Scientist: The target is the YozE SAM-like domain-containing protein from Vagococcus: MRNKSFHQFVQTKRNPKATDALATLAEEICQDSQFPRFSTEYNEISRYLEDSVNYVQSMDHFDVLWQQYEENT

The starting nanobody, numbered sequentially along its chain, is: QVQLQESGGGLVQAGGSLRLSCAASGSTLRRSIMGWYRQAPGKEREFVATIGSTHYTRYADSVKGRFTISRDNAKNTVYLQMNSLKPEDTAVYYCAVLALKSRNSFELEYYWGQGTQVTVSS

In silico complex, binder last:
């Protein structure tokens, strides 16, 4: 059985009514056409978010979202 | 409620090493993210390192290759091994646990320790 990618996981967690930083990050990831949408690798995605985008308020928010991904895959 | 207690700080010469420990009580940390942050006088608190429950790690660029974060889930303890210390590493080091406020919340909450002073002399 194939593991879901992080981008696919984040799509299942979208909450358009939420306004907190985690919900904002999830939405930005889903709308980012350059996101590595097939990746399952923490370091690849972490590097991308640190180096290639400007929408991450804090990488701590990414770490929490990543934790949820690992718990559900 | 999570309670955090740091230890291991002190005065050390540049090039030296220190190992910080942070013990947590009050709840299980098996599924939480633990980290270290630091604050120098007159500056905002800044990220140093985090470690997830499955041991993935992230480091600030300024400490990569010199600092190593680790955790012992059975003891609810996170460690920071600091090598090749520089005067610019001087700060109060805070242990943190990052958690969601509830199972159905996307609101992030930080639990902070009281901090431990690290001073690196030239």

Colleague: Every structure and outcome here is a computed prediction, untested by experiment.

Scientist: The binder's Ile33, in CDR1, rests against target Asp63, Val64 and Gln67. How would you rate Ile33Val: helps, hurts or neutral?

Colleague: It is predicted to help, and this variant becomes the working design. Valine keeps all three contacts, so they don't explain the gain, though a smaller branched side chain may fit more comfortably.

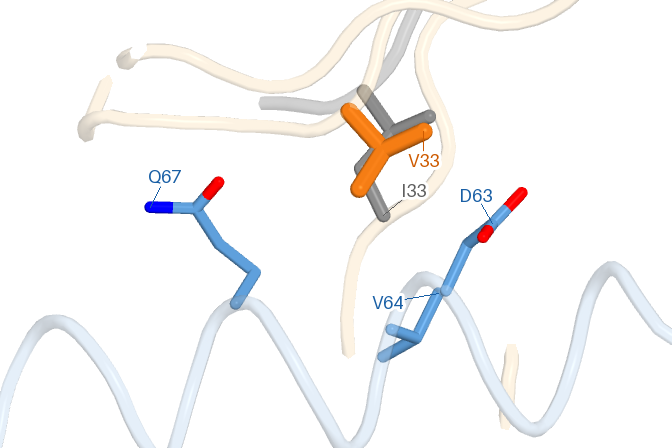
Ile33Val beside target Asp63, Val64 and Gln67, with the old side chain gray, the new one orange and the target's residues blue. Throughout, dashed lines are the polar contacts of just the one model drawn; the discussion ignores those that don't recur across predictions.

Scientist: In CDR3, Phe106 lies against target Lys13, Leu22 and Ala23. Does Phe106Tyr strengthen binding?

Colleague: No, predicted binding stays about the same, so we keep Phe106. Tyrosine retains the Leu22 and Ala23 contacts and hydrogen bonds to Lys13's backbone, perhaps only offsetting the water that its hydroxyl gives up.

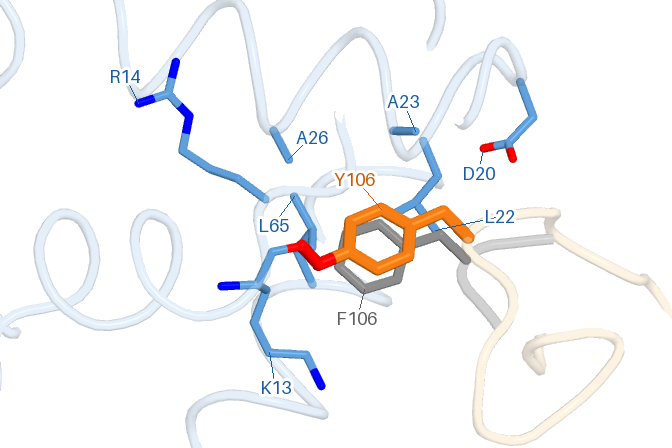
Phe106Tyr near target Lys13, Leu22 and Ala23.

Scientist: Tyr56, in CDR2, sits against target Tyr42 and Trp66 and hydrogen bonds to Gln67 and the backbones of Asp63 and Gln67. Does pairing Tyr56Asp with Phe106Tyr undermine the working design?

Colleague: Yes, severely: the prediction no longer places the binder reliably. Since Phe106Tyr alone is neutral, Tyr56Asp is the likely cause. It removes an aromatic ring and brings negative charge to an acidic surface.

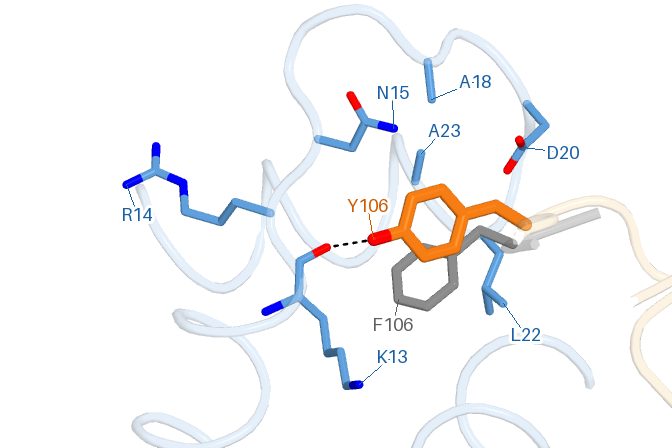
Phe106Tyr, one of this variant's two mutations, near target Lys13, Leu22 and Ala23.

Scientist: CDR3's Glu107 contacts target Asp20. How do you rate Glu107Asn?

Colleague: Neutral in the prediction, so Glu107 stays. Asparagine only grazes Asp20, while binder Leu108 picks up target Leu22. Removing a like charge might seem useful, but this pairing apparently matters little.

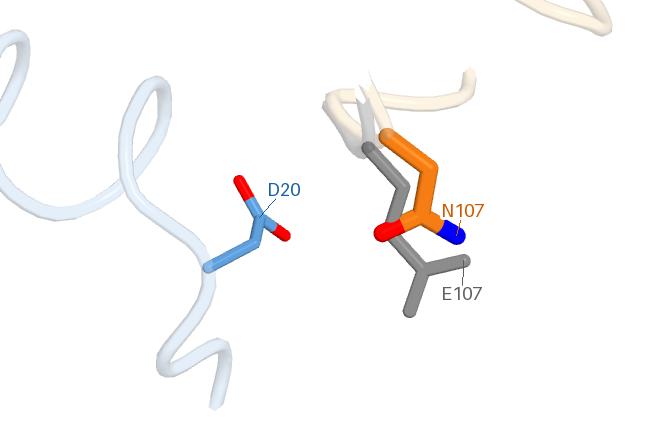
Glu107Asn beside target Asp20.

Scientist: Leu98, also in CDR3, nestles against target Asp60 and Val64. Does Leu98Arg make binding stronger?

Colleague: No, modelled binding gets much weaker. Arginine forms a salt bridge with Asp60 but loses Val64. Although binder Arg58 gains contact with target Tyr42, binder Tyr37 stops packing against Asp60, and binder Thr50 loses its hydrogen bond to target Asp63. The long side chain probably disturbs its neighbors more than the salt bridge repays.

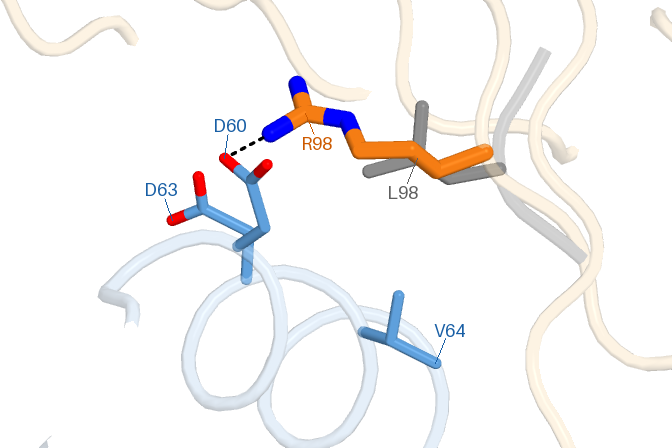
Leu98Arg among target Asp60, Asp63 and Val64.

Scientist: Next are Tyr56Ser, at the ring beside target Tyr42 and Trp66, and Leu108Thr, where CDR3 meets target His61 and Val64. Do they undercut the working design?

Colleague: Yes, by a wide predicted margin. Serine keeps only the Tyr42 contact, and threonine merely brushes target Leu22 and Val64. Both shrink the contact surface, and we can't divide the blame.

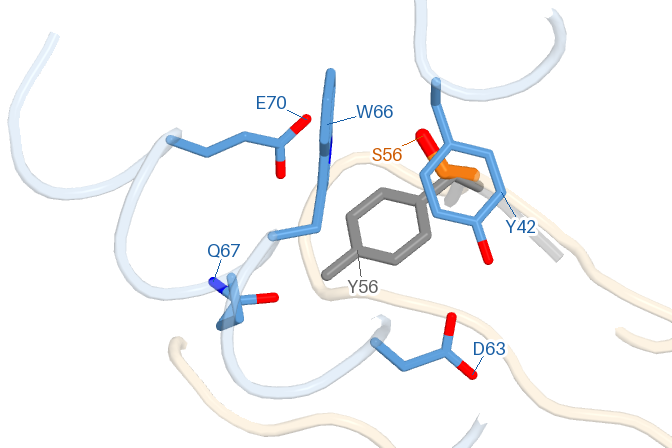
Tyr56Ser near target Tyr42, Asp63, Trp66 and Gln67.

Scientist: CDR1's Arg31 hardly reaches target Gln67 and Glu71, while Leu108 covers target His61 and Val64. Do Arg31Asp and Leu108Ile together help, hurt or do neither?

Colleague: They help in the prediction, and both join the working design. Isoleucine keeps His61 and Val64 and adds target Leu22. Aspartate lies against Glu71 despite their like charges. Broader hydrophobic packing is a plausible explanation, but neither mutation is tested alone.

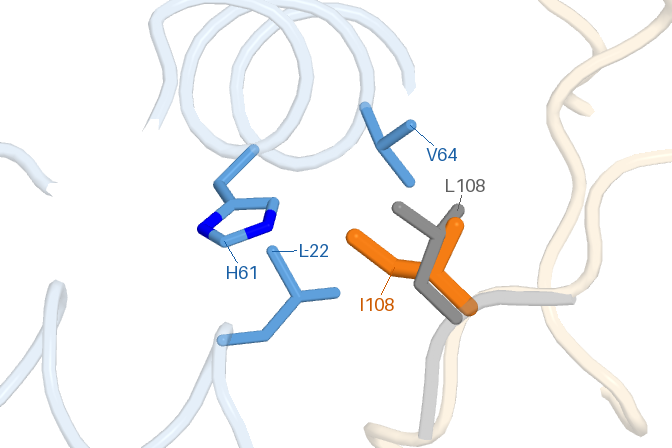
Leu108Ile with target Leu22, His61 and Val64.

Scientist: Leu100, in CDR3, presses on target Val64 and Gln68. Does Leu100Phe tighten binding?

Colleague: No, binding is predicted to weaken, so leucine stays. Phenylalanine keeps both partners and also touches target Leu22, so the contacts alone don't account for the decline. A rigid, flat ring may suit this space less well.

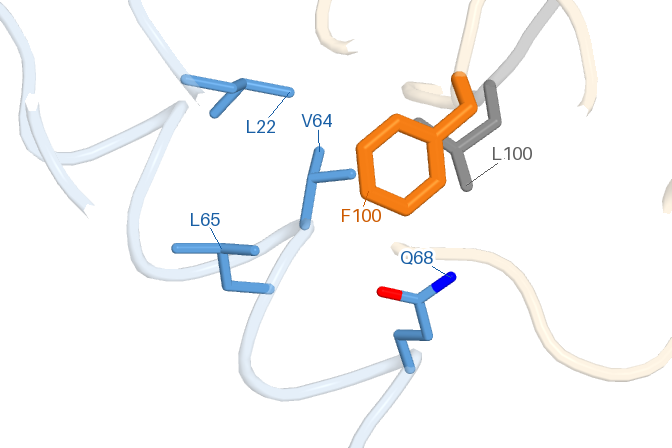
Leu100Phe among target Leu22, Val64 and Gln68.

Scientist: Back to Phe106, lying against target Lys13, Leu22 and Ala23. Does Phe106Gly undermine what the working design does well?

Colleague: No, the prediction says it builds on it, and we carry it forward. Glycine's backbone hydrogen bonds to target Asp20 and to the backbone of Leu22, and binder Thr54 gains packing against target Glu70. Losing the ring, which tyrosine retains, probably lets the loop bring its main chain closer.

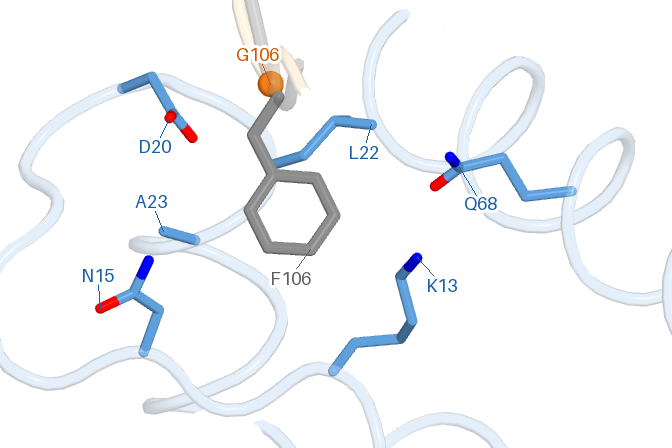
Phe106Gly near target Lys13, Asp20, Leu22 and Ala23.

Scientist: Leu100 now touches target Leu22, Val64 and Gln68. What's your rating for Leu100Gly?

Colleague: It hurts the predicted interface badly. Glycine makes no lasting contact, and the binder shifts on the target. Taken with the phenylalanine result, this suggests the position needs hydrophobic bulk of about leucine's size and shape.

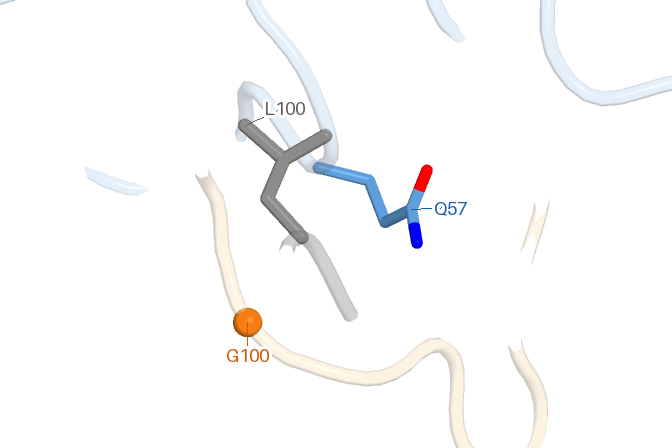
Leu100Gly, with the earlier binder laid onto the new pose and target Gln57 drawn.

Scientist: In CDR3, Arg103 skims target Gln68, while Tyr110 packs against and hydrogen bonds to target Asp60. Do Arg103Gln and Tyr110Glu strengthen binding?

Colleague: No, computed binding is weaker. Glutamine still skims Gln68, but glutamate has no stable partner. Hydrogen bonds also vanish between binder Arg58 and target Met59's backbone, and between binder Gly106 and target Asp20. I suspect the acid introduced near Asp60, though the pair doesn't isolate it.

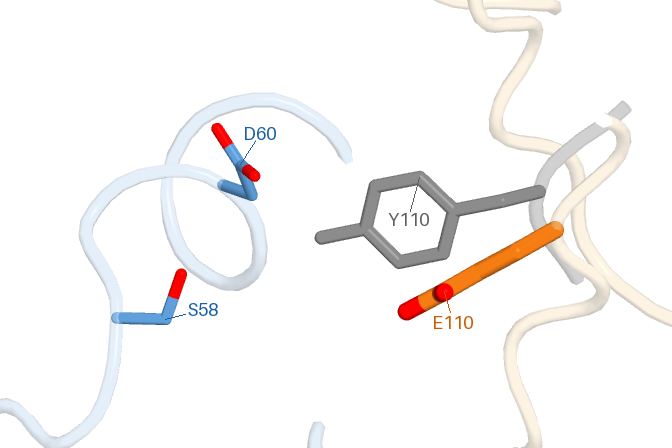
Tyr110Glu near target Ser58 and Asp60.

Scientist: CDR1's Ser32 just brushes target Gln67, and Leu98 sits on target Asp60 and Val64. Do Ser32Gln and Leu98Tyr set the working design back?

Colleague: Yes, a long way in the prediction. Glutamine finds no consistent contact. Tyrosine keeps leucine's partners and hydrogen bonds to target Asp60 and Asp63, but binder Tyr37 loses its packing on Asp60, and the backbones of binder Ser53 and Gly106 lose hydrogen bonds to target Gln67 and Asp20, respectively. That resembles the disruption with Leu98Arg and suggests crowding, although Ser32Gln may contribute.

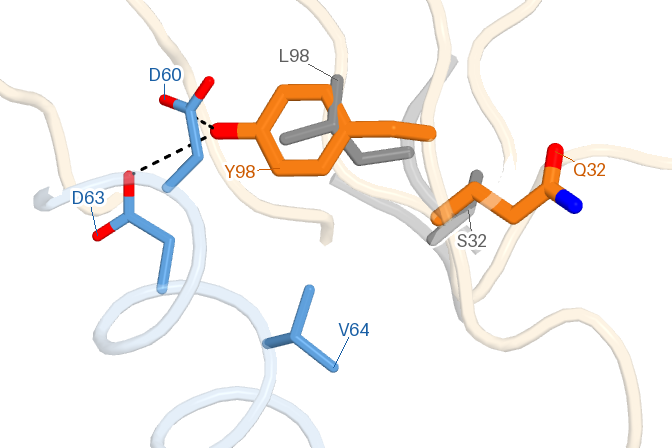
Leu98Tyr and Ser32Gln, with target Asp60, Asp63 and Val64.

Scientist: The binder's Asp31 lies against target Glu71, acid beside acid. Is Asp31Ser helpful, harmful or neutral?

Colleague: It is predicted to be neutral, so Asp31 remains. Serine makes only glancing contact with target Gln67 and Glu71. Aspartate thus seems dispensable, hinting that the earlier gain comes from Leu108Ile or from removing Arg31.

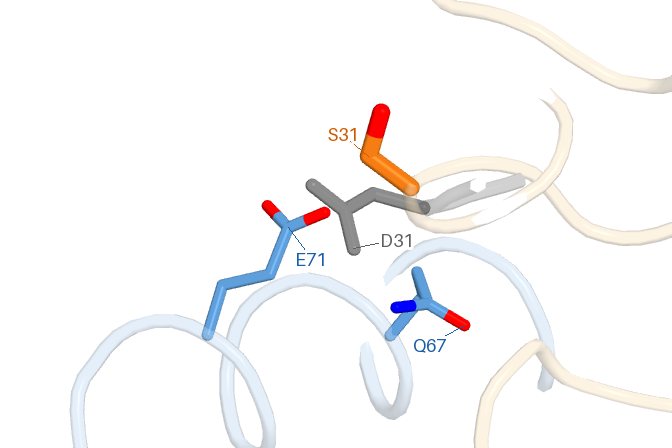
Asp31Ser near target Gln67 and Glu71.

Scientist: CDR2's Arg58 forms salt bridges with target Asp60 and Asp63, lies along Met59 and hydrogen bonds to its backbone. Tyr110 also holds Asp60. Do Arg58Met and Tyr110Arg improve binding?

Colleague: No, the predicted outcome is far worse, with no trustworthy bound arrangement. Methionine cannot form those salt bridges, and an arginine at 110 apparently doesn't compensate. Two partners of Asp60 change at once, so either could be responsible.

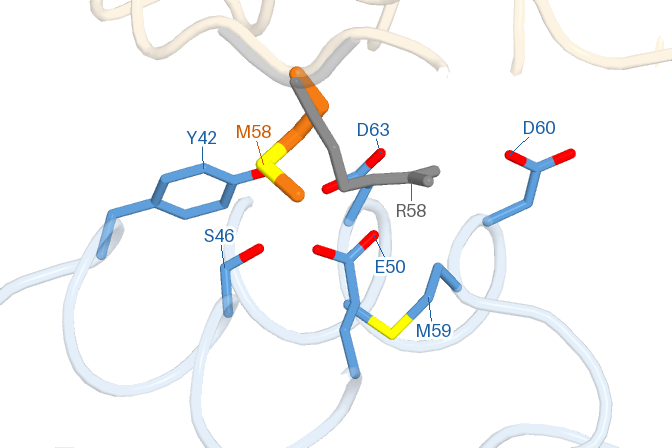
Arg58Met laid onto the earlier design's pose, near target Met59, Asp60 and Asp63.

Scientist: The binder's Arg103 scarcely touches target Gln68. Does Arg103Ser undermine the working design?

Colleague: No, it keeps pace in the prediction, and we retain arginine. Serine has no regular contact, so this side chain seems to contribute little. That strengthens the suspicion of Tyr110Glu in the earlier pair.

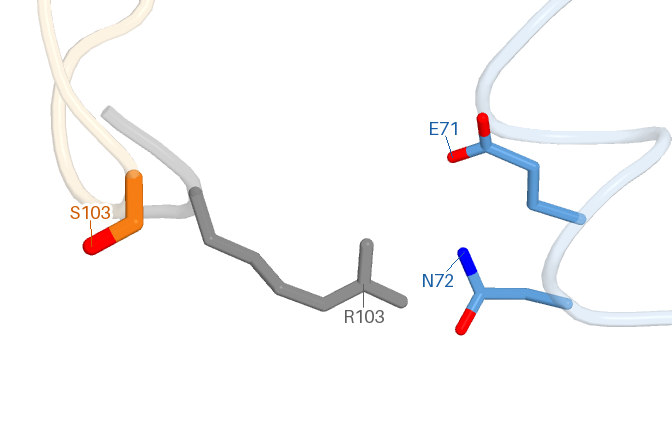
Arg103Ser, with target Glu71 and Asn72.

Scientist: Gly52, in CDR2, makes faint contact with target Gln67. How would you rate Gly52Tyr?

Colleague: It hurts greatly, leaving no dependable predicted complex. There may be no room for a ring where this loop meets the target's helix, or the loop may need glycine's flexibility.

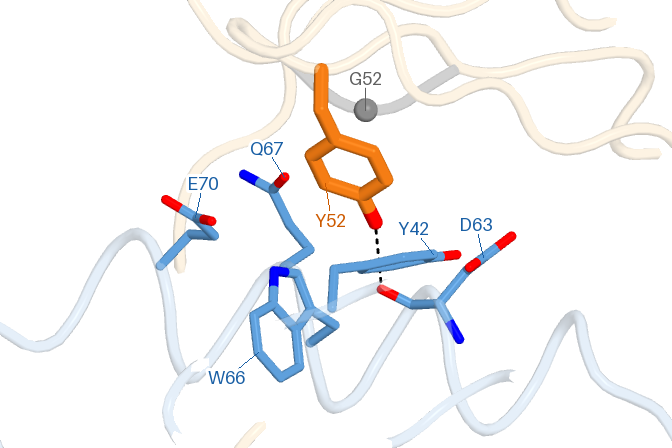
Gly52Tyr near target Asp63, Trp66 and Gln67.

Scientist: Which design comes out best overall?

Colleague: The one carrying Arg31Asp, Ile33Val, Phe106Gly and Leu108Ile. It has a confidently modelled interface and is predicted to be far better than the start.

Its sequence is: QVQLQESGGGLVQAGGSLRLSCAASGSTLRDSVMGWYRQAPGKEREFVATIGSTHYTRYADSVKGRFTISRDNAKNTVYLQMNSLKPEDTAVYYCAVLALKSRNSGEIEYYWGQGTQVTVSS

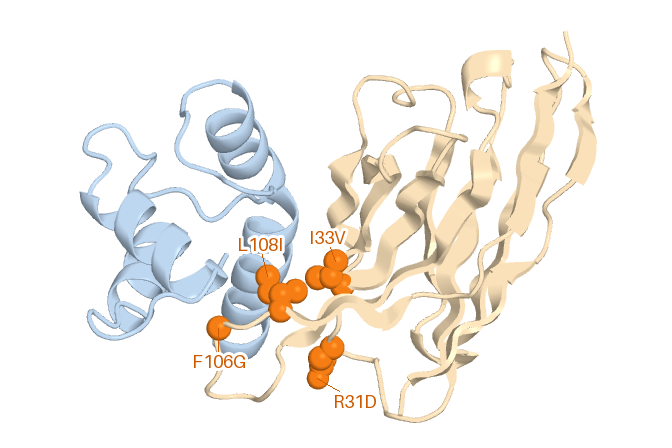
The final complex, with the target pale blue, the binder pale orange and the side chains that differ from the start as orange spheres.

Scientist: So what does this target want from a binder?

Colleague: The predictions favor a close fit along the target's acidic helix from Met59 to Glu71. Binder Arg58 supplies positive charge to target Asp60 and Asp63, supported by hydrogen bonds from binder Tyr37, Tyr110 and Thr50. The binder's Tyr56 lays an aromatic ring against target Tyr42 and Trp66, while its Ser53 and Thr54 hydrogen bond to target Gln67 and Glu70.

Around target Val64, they favor aliphatic side chains: binder Val33, Leu98, Leu100 and Ile108, the last two also reaching target Leu22. Glycine suits binder position 52, and also 106, where the backbone meets target Asp20 and Leu22. Binder positions 31, 103 and 107 tolerate the small polar replacements tried.

They argue against enlarging binder positions 52, 98 or 100, stripping the side chain at 56 or 100, and putting acids at 56 or, less certainly, 110. An added salt bridge or hydrogen bond is unlikely to pay if it costs the neighboring contacts.